# A nanobody against the Thermoproteus dissimilatory sulfite reductase gamma subunit

Target, the gamma subunit of dissimilatory sulfite reductase from Thermoproteus: MTSIKCPGEYRVGNATVSLDEWCFLRDPLSWNEEVAEWLAENLEGIRLTEAHWRVLRYLRSYWEKYGFCPPVKRLLMDLGVTFKDLYDLFPSGPADGACKIAGLPRPGGCV

Starting nanobody, numbered sequentially along the chain: QVQLVETGGGLVQPGGSLRLSCTASGYSISISFMNWVRQAPGKGLEWLSGINSVLDRIYYVDSVKGRFTISRDNAKNTLYLQMNSLQPDDTAVYFCARGVYIDDELVFDYWGQGTQVTVSS

Modelled complex:
Amino acid sequence: MTSIKCPGEYRVGNATVSLDEWCFLRDPLSWNEEVAEWLAENLEGIRLTEAHWRVLRYLRSYWEKYGFCPPVKRLLMDLGVTFKDLYDLFPSGPADGACKIAGLPRPGGCV
Amino acid sequence: QVQLVETGGGLVQPGGSLRLSCTASGYSISISFMNWVRQAPGKGLEWLSGINSVLDRIYYVDSVKGRFTISRDNAKNTLYLQMNSLQPDDTAVYFCARGVYIDDELVFDYWGQGTQVTVSS
């Protein structure tokens, strides 16, 4: 884990990464794969494997269609994975791990 | 709209081999947990093997390890089960099914109609 401070702004390649006070990306449209790798390394201390990318691509597709990160039960059903599988990939879990690295708002919006 | 169709069943002598295929339509197997399940005459369902395409993980029940091999061809949207060293007690209807986890329990929400495998001398 690095000493990333939130809120804050960082340069990642040609993108400006603006993080809110919970370390979520403020603008989902500023996200790209280099930003995702930066978030994964600096916020979770992980390297993104192809399994991680399959989850992230699913999350981005879901958000493009519905406007939010999926509820965790939907994620598990759609991808055929367990809670344990998901935490093994993203140690901080579906919201603070997977959705955050996908550059998306926390699941459930106002909850 | 989602359809799973098994083929490749038939009659085979003990010690023989068969390869089952399961072609999916209306759904991509490349982001799913696909499974083979069988039902012997007068018996319940028995899970045999699964392949989770998101995790790149393959699973087998102990009784078929070393004899059965699950695989997939994502371009053909097709799941396979290579069955070797078949015995009479492998006689069953074989199904492919999509697995999902609900409250950490594996549940099968899409099923094929099955293909009959008969192992008899």
């Amino acid at each position: 884990m690095t000493s990333i401070k939130c809120p804050g702004e960082y340069r990642v390649g040609n993108a400006t990464v603006s993080l809110d006070e919970w370390c979520f990306l403020r603008d989902p449209l500023s996200w790209n794969e280099e930003v995702a790798e930066w978030l994964a390394e600096n916020l979770e201390g992980i390297r993104l494997t192809e399994a991680h990318w399959r989850v992230l691509r699913y999350l981005r597709s879901y958000w493009e269609k519905y406007g939010f990160c999926p509820p965790v039960k939907r994620l598990l059903m759609d991808l055929g994975v367990t809670f344990k599988d998901l935490y093994d990939l993203f140690p901080s879990g579906p919201a603070d791990g997977a959705c955050k690295i996908a550059g998306l708002p926390r699941p459930g919006g106002c909850v | 709209q989602v359809q799973l169709v098994e083929t490749g069943g038939g009659l085979v002598q003990p010690g023989g081999s068969l390869r089952l295929s399961c072609t999916a339509s209306g759904y991509s197997i490349s982001i799913s947990f696909m499974n083979w399940v069988r039902q012997a005459p007068g018996k319940g369902l028995e899970w045999l093997s699964g392949i989770n395409s998101v995790l790149d993980r393959i699973y087998y029940v102990d009784s078929v390890k070393g004899r059965f091999t699950i695989s997939r061809d994502n371009a053909k949207n097709t799941l396979y089960l290579q069955m070797n060293s078949l015995q009479p007690d492998d006689t069953a209807v074989y199904f492919c099914a999509r697995g999902v986890y609900i409250d950490d329990e594996l549940v099968f929400d899409y099923w094929g109609q099955g293909t009959q495998v008969t192992v008899s001398s």

All structures and binding changes here are computed predictions, not measurements.

## CDR1, CDR2 and the target's G80 loop

The first variant combines F33N, L55W and R57K. Binder F33 rests on target G80, L55 lies against target V81 and D85, and R57 forms a salt bridge with that aspartate. Predicted affinity falls far below that of the starting design. The model cannot place the variant reliably, and the three mutations cannot be judged separately.

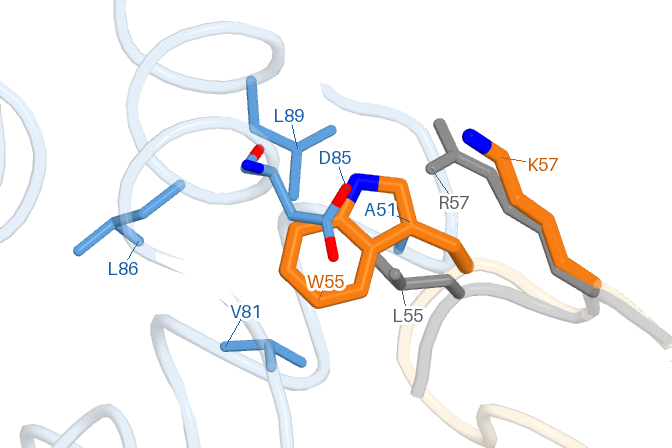
L55W and R57K near target V81, D85 and L89, with old side chains gray, new ones orange and target residues blue. Here and below, any dashes link polar atoms that lie close in one sampled model; the description keeps to bonds found in a majority of the models.

Next come I31L, N52R and Y101F. Binder I31 grazes target D78 and L79, N52 hydrogen-bonds to the target's G80 backbone, and Y101 covers the target loop of G80, V81 and T82. The computed verdict is a large loss, with no dependable pose. Arginine may be too long for position 52, though nothing isolates it.

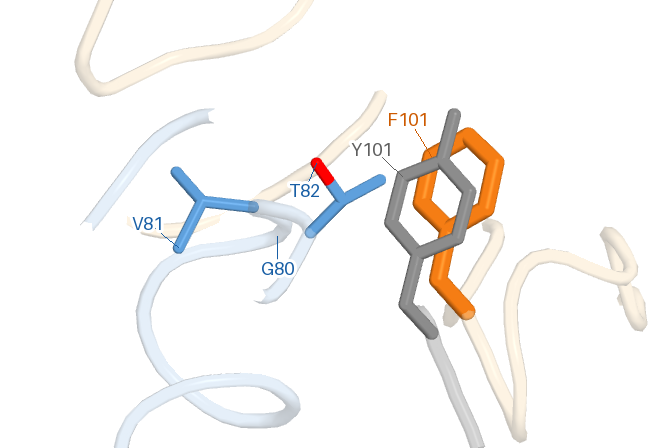
Y101F beside target G80, V81 and T82.

S32G removes a serine that has no steady target contact. The nanobody is predicted to bind better, and this variant becomes the parent. G32 brushes target D78 and L79, while binder I31 gains packing on target Y58, V54 on target R54, and R98 pairs with target D78. Binder S53 loses its hydrogen bond, and D56 and R57 their salt bridges. Glycine probably lets the loops settle differently.

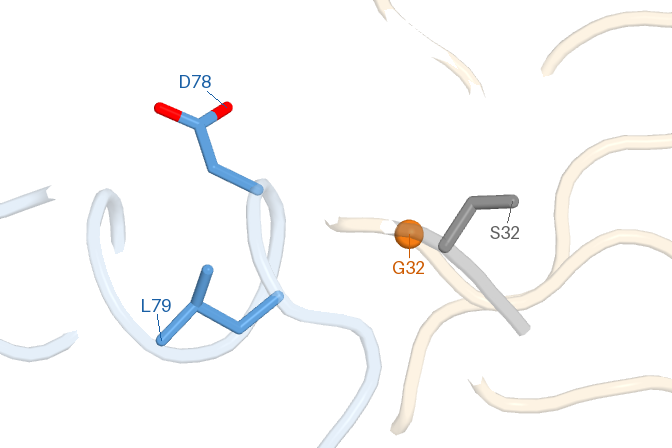
S32G beside target D78 and L79.

I31D and N52I replace the isoleucine on target Y58 and L79 and the asparagine bonded to target G80. The modelled verdict is strongly unfavorable. No reliable complex emerges; putting a carboxylate against a hydrophobic patch is one plausible cost.

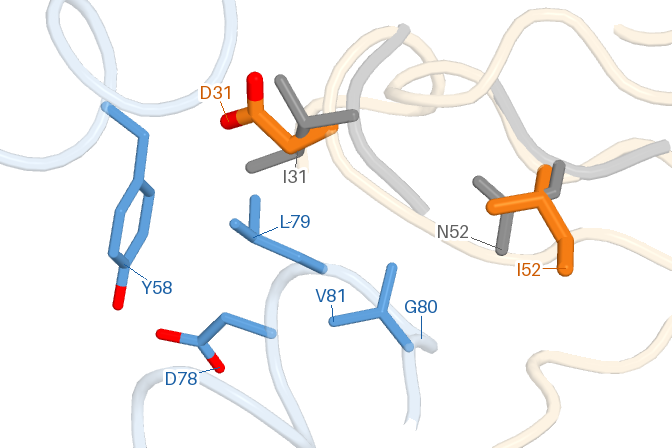
I31D and N52I near target Y58, L79 and G80.

S53V changes a serine that only skims target R54. Predicted binding weakens. V53 makes a backbone hydrogen bond to that arginine, but binder V54 stops packing against it, perhaps because the branched side chain shifts the loop.

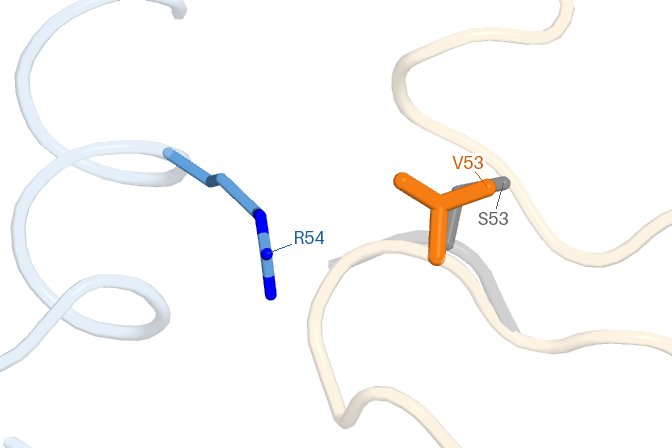
S53V beside target R54.

## CDR3 and target M77

Y27N, G99T and D109S come together. Binder Y27 hydrogen-bonds to the target's D78 backbone, while G99 and D109 lightly touch target G80 and M77, respectively. Relative to the parent, the computed interaction is far weaker. The pose is too uncertain for contacts to explain why.

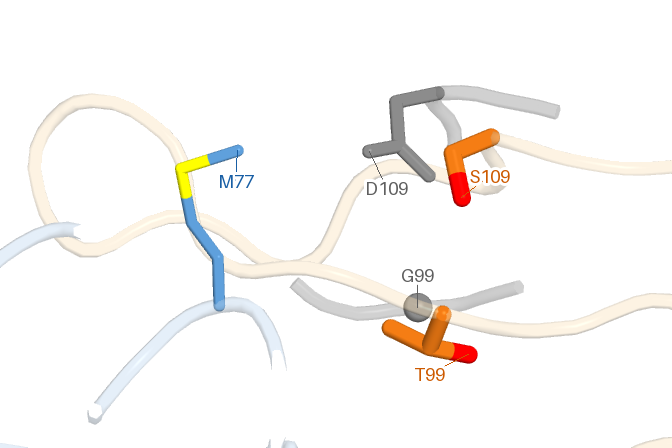
G99T and D109S near target M77.

V100G and Y101F alter the valine on target M77 and the tyrosine over the target's G80 loop. Predicted affinity exceeds the parent's, and both are carried forward. F101 keeps the loop contacts, so the hydroxyl looks dispensable, and G100 skims target L76, M77 and G80. Binder V107 now meets M77, and S53 and D56 regain their bonds to target R54, although I31 and V54 lose some packing. Either mutation could drive this rearrangement.

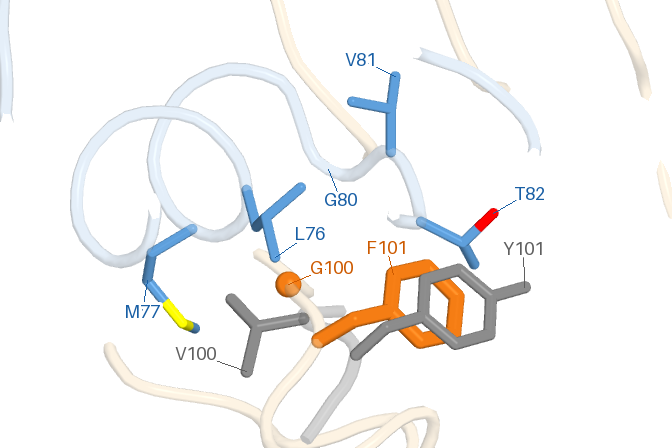
V100G and Y101F with target M77, G80, V81 and T82.

## The CDR2 tip

L55F enlarges the leucine lying on target V81 and D85. The computed verdict is neutral, so the parent stays. The ring also reaches target A51 and L89, and binder Y27 and V54 gain contacts, yet these additions bring no clear advantage.

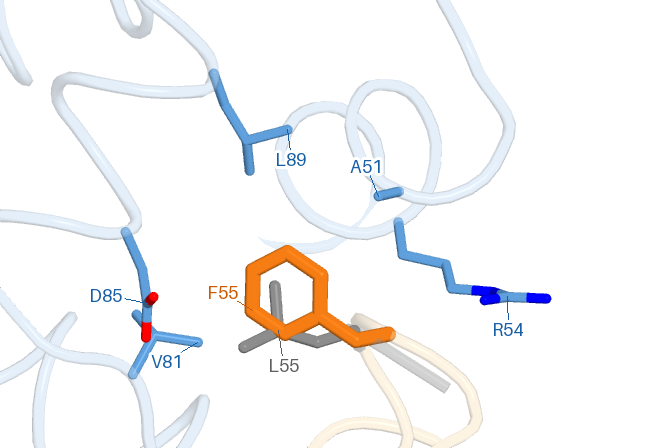
L55F among target A51, V81, D85 and L89.

V54Y replaces a binder valine that nestles against target L79 and V81 and bonds through its backbone to target R54. The nanobody is expected to bind far worse. It has no trustworthy pose, and tyrosine is probably too large for the space.

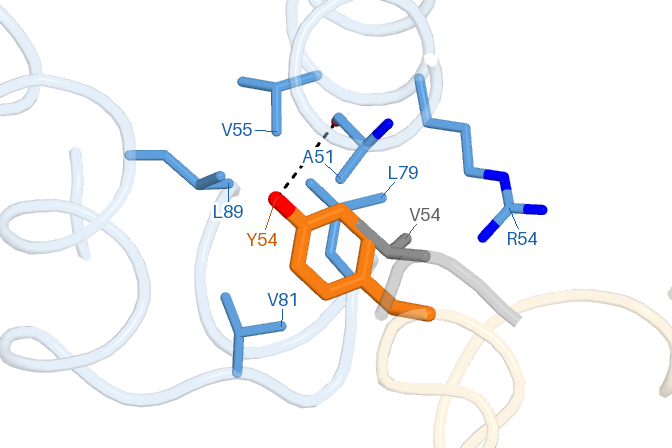
V54Y among target A51, R54, L79 and V81.

L55R puts a charge where leucine meets target V81 and D85. Predicted binding weakens sharply, and the placement becomes uncertain. Pairing with D85 might seem attractive, but the site apparently prefers nonpolar packing.

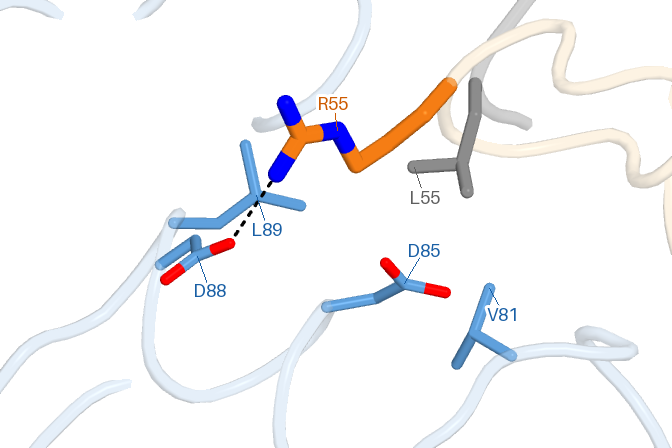
L55R near target V81, D85, D88 and L89.

## Around target D78 to T82

Y27K and F101I change a tyrosine now just grazing target D78 and the ring over the target's G80 loop. The modelled interaction is far weaker than the parent's. K27 still grazes D78, but I101 keeps only target T82, and binder R98 trades its D78 salt bridge for a hydrogen bond to that residue's backbone. Reduced loop coverage likely contributes.

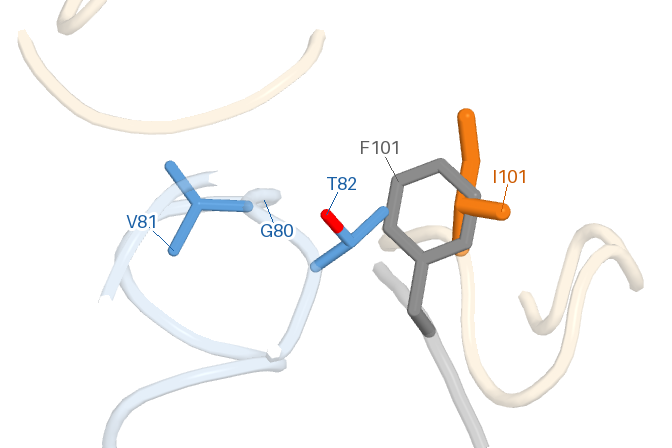
F101I beside target G80, V81 and T82.

G32S and N52L replace the glycine brushing target D78, L79 and G80 and the asparagine bonded to the G80 backbone. Predicted affinity about equals the parent's, and neither is kept. L52 leans on G80, binder I31 regains target Y58, and L55 loses target V81. The asparagine's hydrogen bond seems replaceable, though the mutations may offset each other.

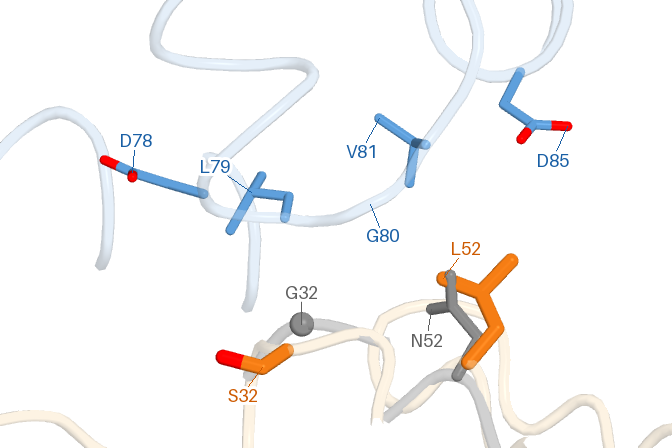
G32S and N52L near target D78, L79, G80 and V81.

F33L, V54D and L55H alter the binder residues resting on target G80, on L79 and V81, and on V81 and D85, respectively. The computed verdict is a heavy loss, without a credible pose. Burying aspartate among hydrophobic side chains is a likely penalty, but the other mutations may share the blame.

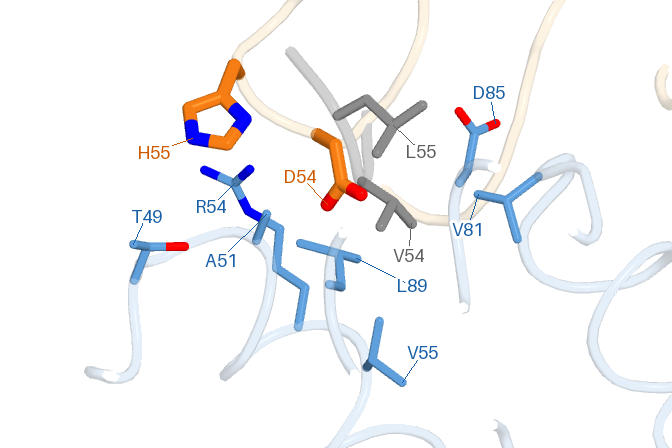
V54D and L55H, laid onto the parent's pose, near target A51, R54, V81 and D85.

S53G and F101L change the serine whose backbone bonds to target R54 and the ring on the target's G80 loop. The nanobody is predicted to bind far worse. G53 preserves the bond, whereas L101 holds only target T82, even as binder I102 gains target M77. The resemblance to I101 suggests that aliphatic side chains cannot span this loop as a flat ring does.

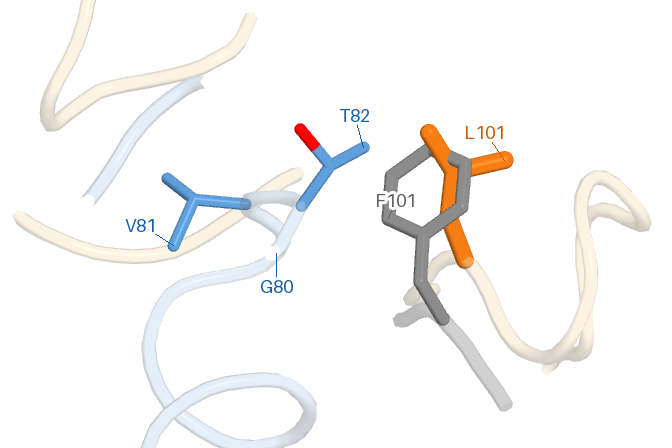
F101L beside target G80, V81 and T82.

## The target helices flanking the loop

N52L, L55F and E105K are combined. Binder N52 bonds to target G80, L55 sits on target V81 and D85, and E105 has no lasting contact. The predicted verdict is favorable, and all three enter the parent. L52 lightly touches target L79, G80 and V81, F55 lies against target A51, D85 and L89, and K105 remains free. Binder Y27 bonds to the target's D78 backbone, I31 meets target Y58, V54 reaches target A51, and R98 no longer sits near the like-charged target R74. N52L and L55F each appeared in a neutral variant, so they may cooperate, or the charge reversal may help indirectly.

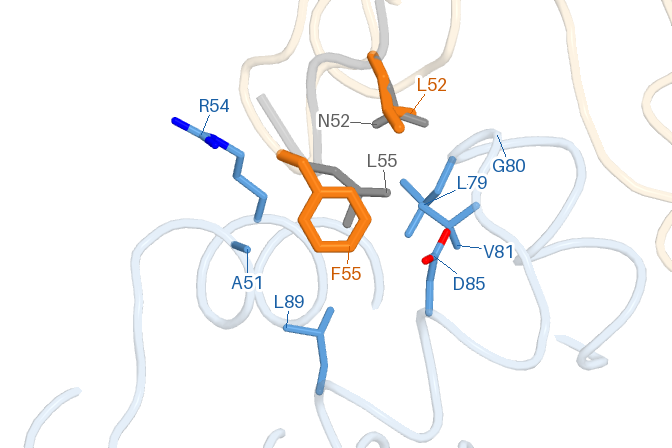
N52L and L55F with target A51, G80, V81, D85 and L89.

F55W enlarges the ring lodged against target A51, D85 and L89. Predicted binding weakens greatly. W55 retains D85 and L89 but loses A51, suggesting that the indole is too bulky to sit the same way.

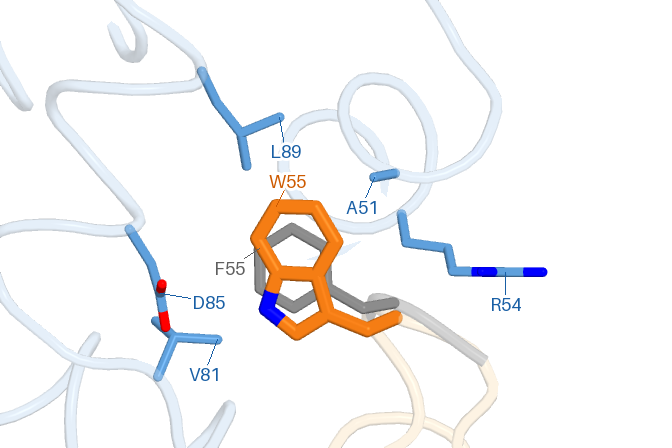
F55W among target A51, D85 and L89.

F55I and F101E remove that same ring and the one covering target G80, V81 and T82. Relative to the parent, the computed interaction is far weaker, with no settled pose. Losing aromatic packing at both sites is a plausible cause.

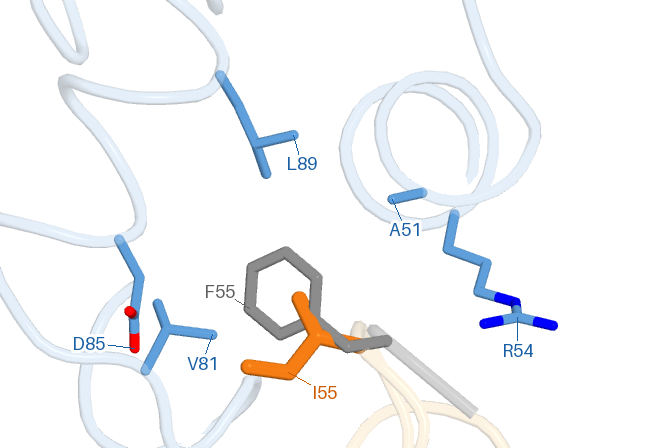
F55I near target A51, V81, D85 and L89.

R98N replaces the binder arginine paired with target D78. Predicted affinity trails the parent's by a wide margin. The model finds no convincing complex, probably because short, neutral asparagine cannot supply the salt bridge.

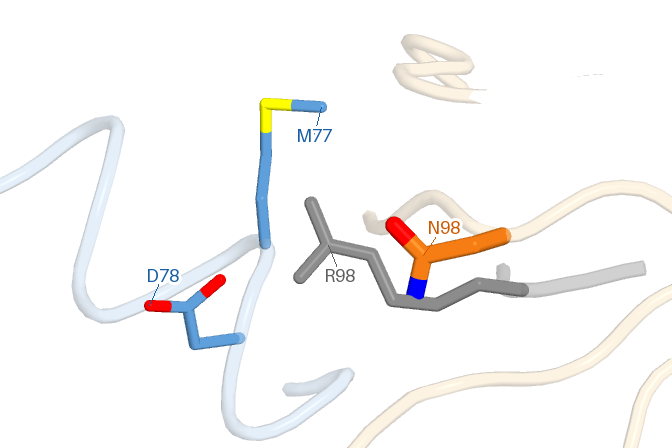
R98N near target M77 and D78.

## The whole interface

The best design carries S32G, N52L, L55F, V100G, Y101F and E105K. It is predicted to bind far better than the start, with a confidently modelled interface.

Final nanobody: QVQLVETGGGLVQPGGSLRLSCTASGYSISIGFMNWVRQAPGKGLEWLSGILSVFDRIYYVDSVKGRFTISRDNAKNTLYLQMNSLQPDDTAVYFCARGGFIDDKLVFDYWGQGTQVTVSS

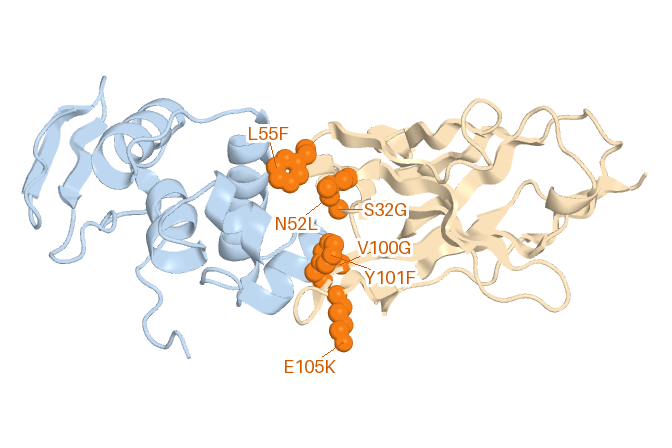
The final complex, with the target pale blue, the binder pale orange and side chains that differ from the start as orange spheres.

The predictions favor closely fitted hydrophobic packing, supported by salt bridges. Binder position 101 wants an aromatic ring across target G80, V81 and T82. Position 54 suits a small hydrophobic residue such as valine against target A51, L79 and V81, and position 55 takes phenylalanine or leucine beside target D85. Arginine at 98 pairs with target D78, and binder D56 with target R54. Binder Y27, I31 and F33 line the target from Y58 to the G80 loop, while I102, V107 and D109 surround target M77.

Glycine is favored at 32, and at 100 in company with F101. The predictions argue against excess bulk, such as tyrosine at 54 or tryptophan at 55, against charges in the hydrophobic contacts, and against giving up either the ring at 101 or the arginine at 98.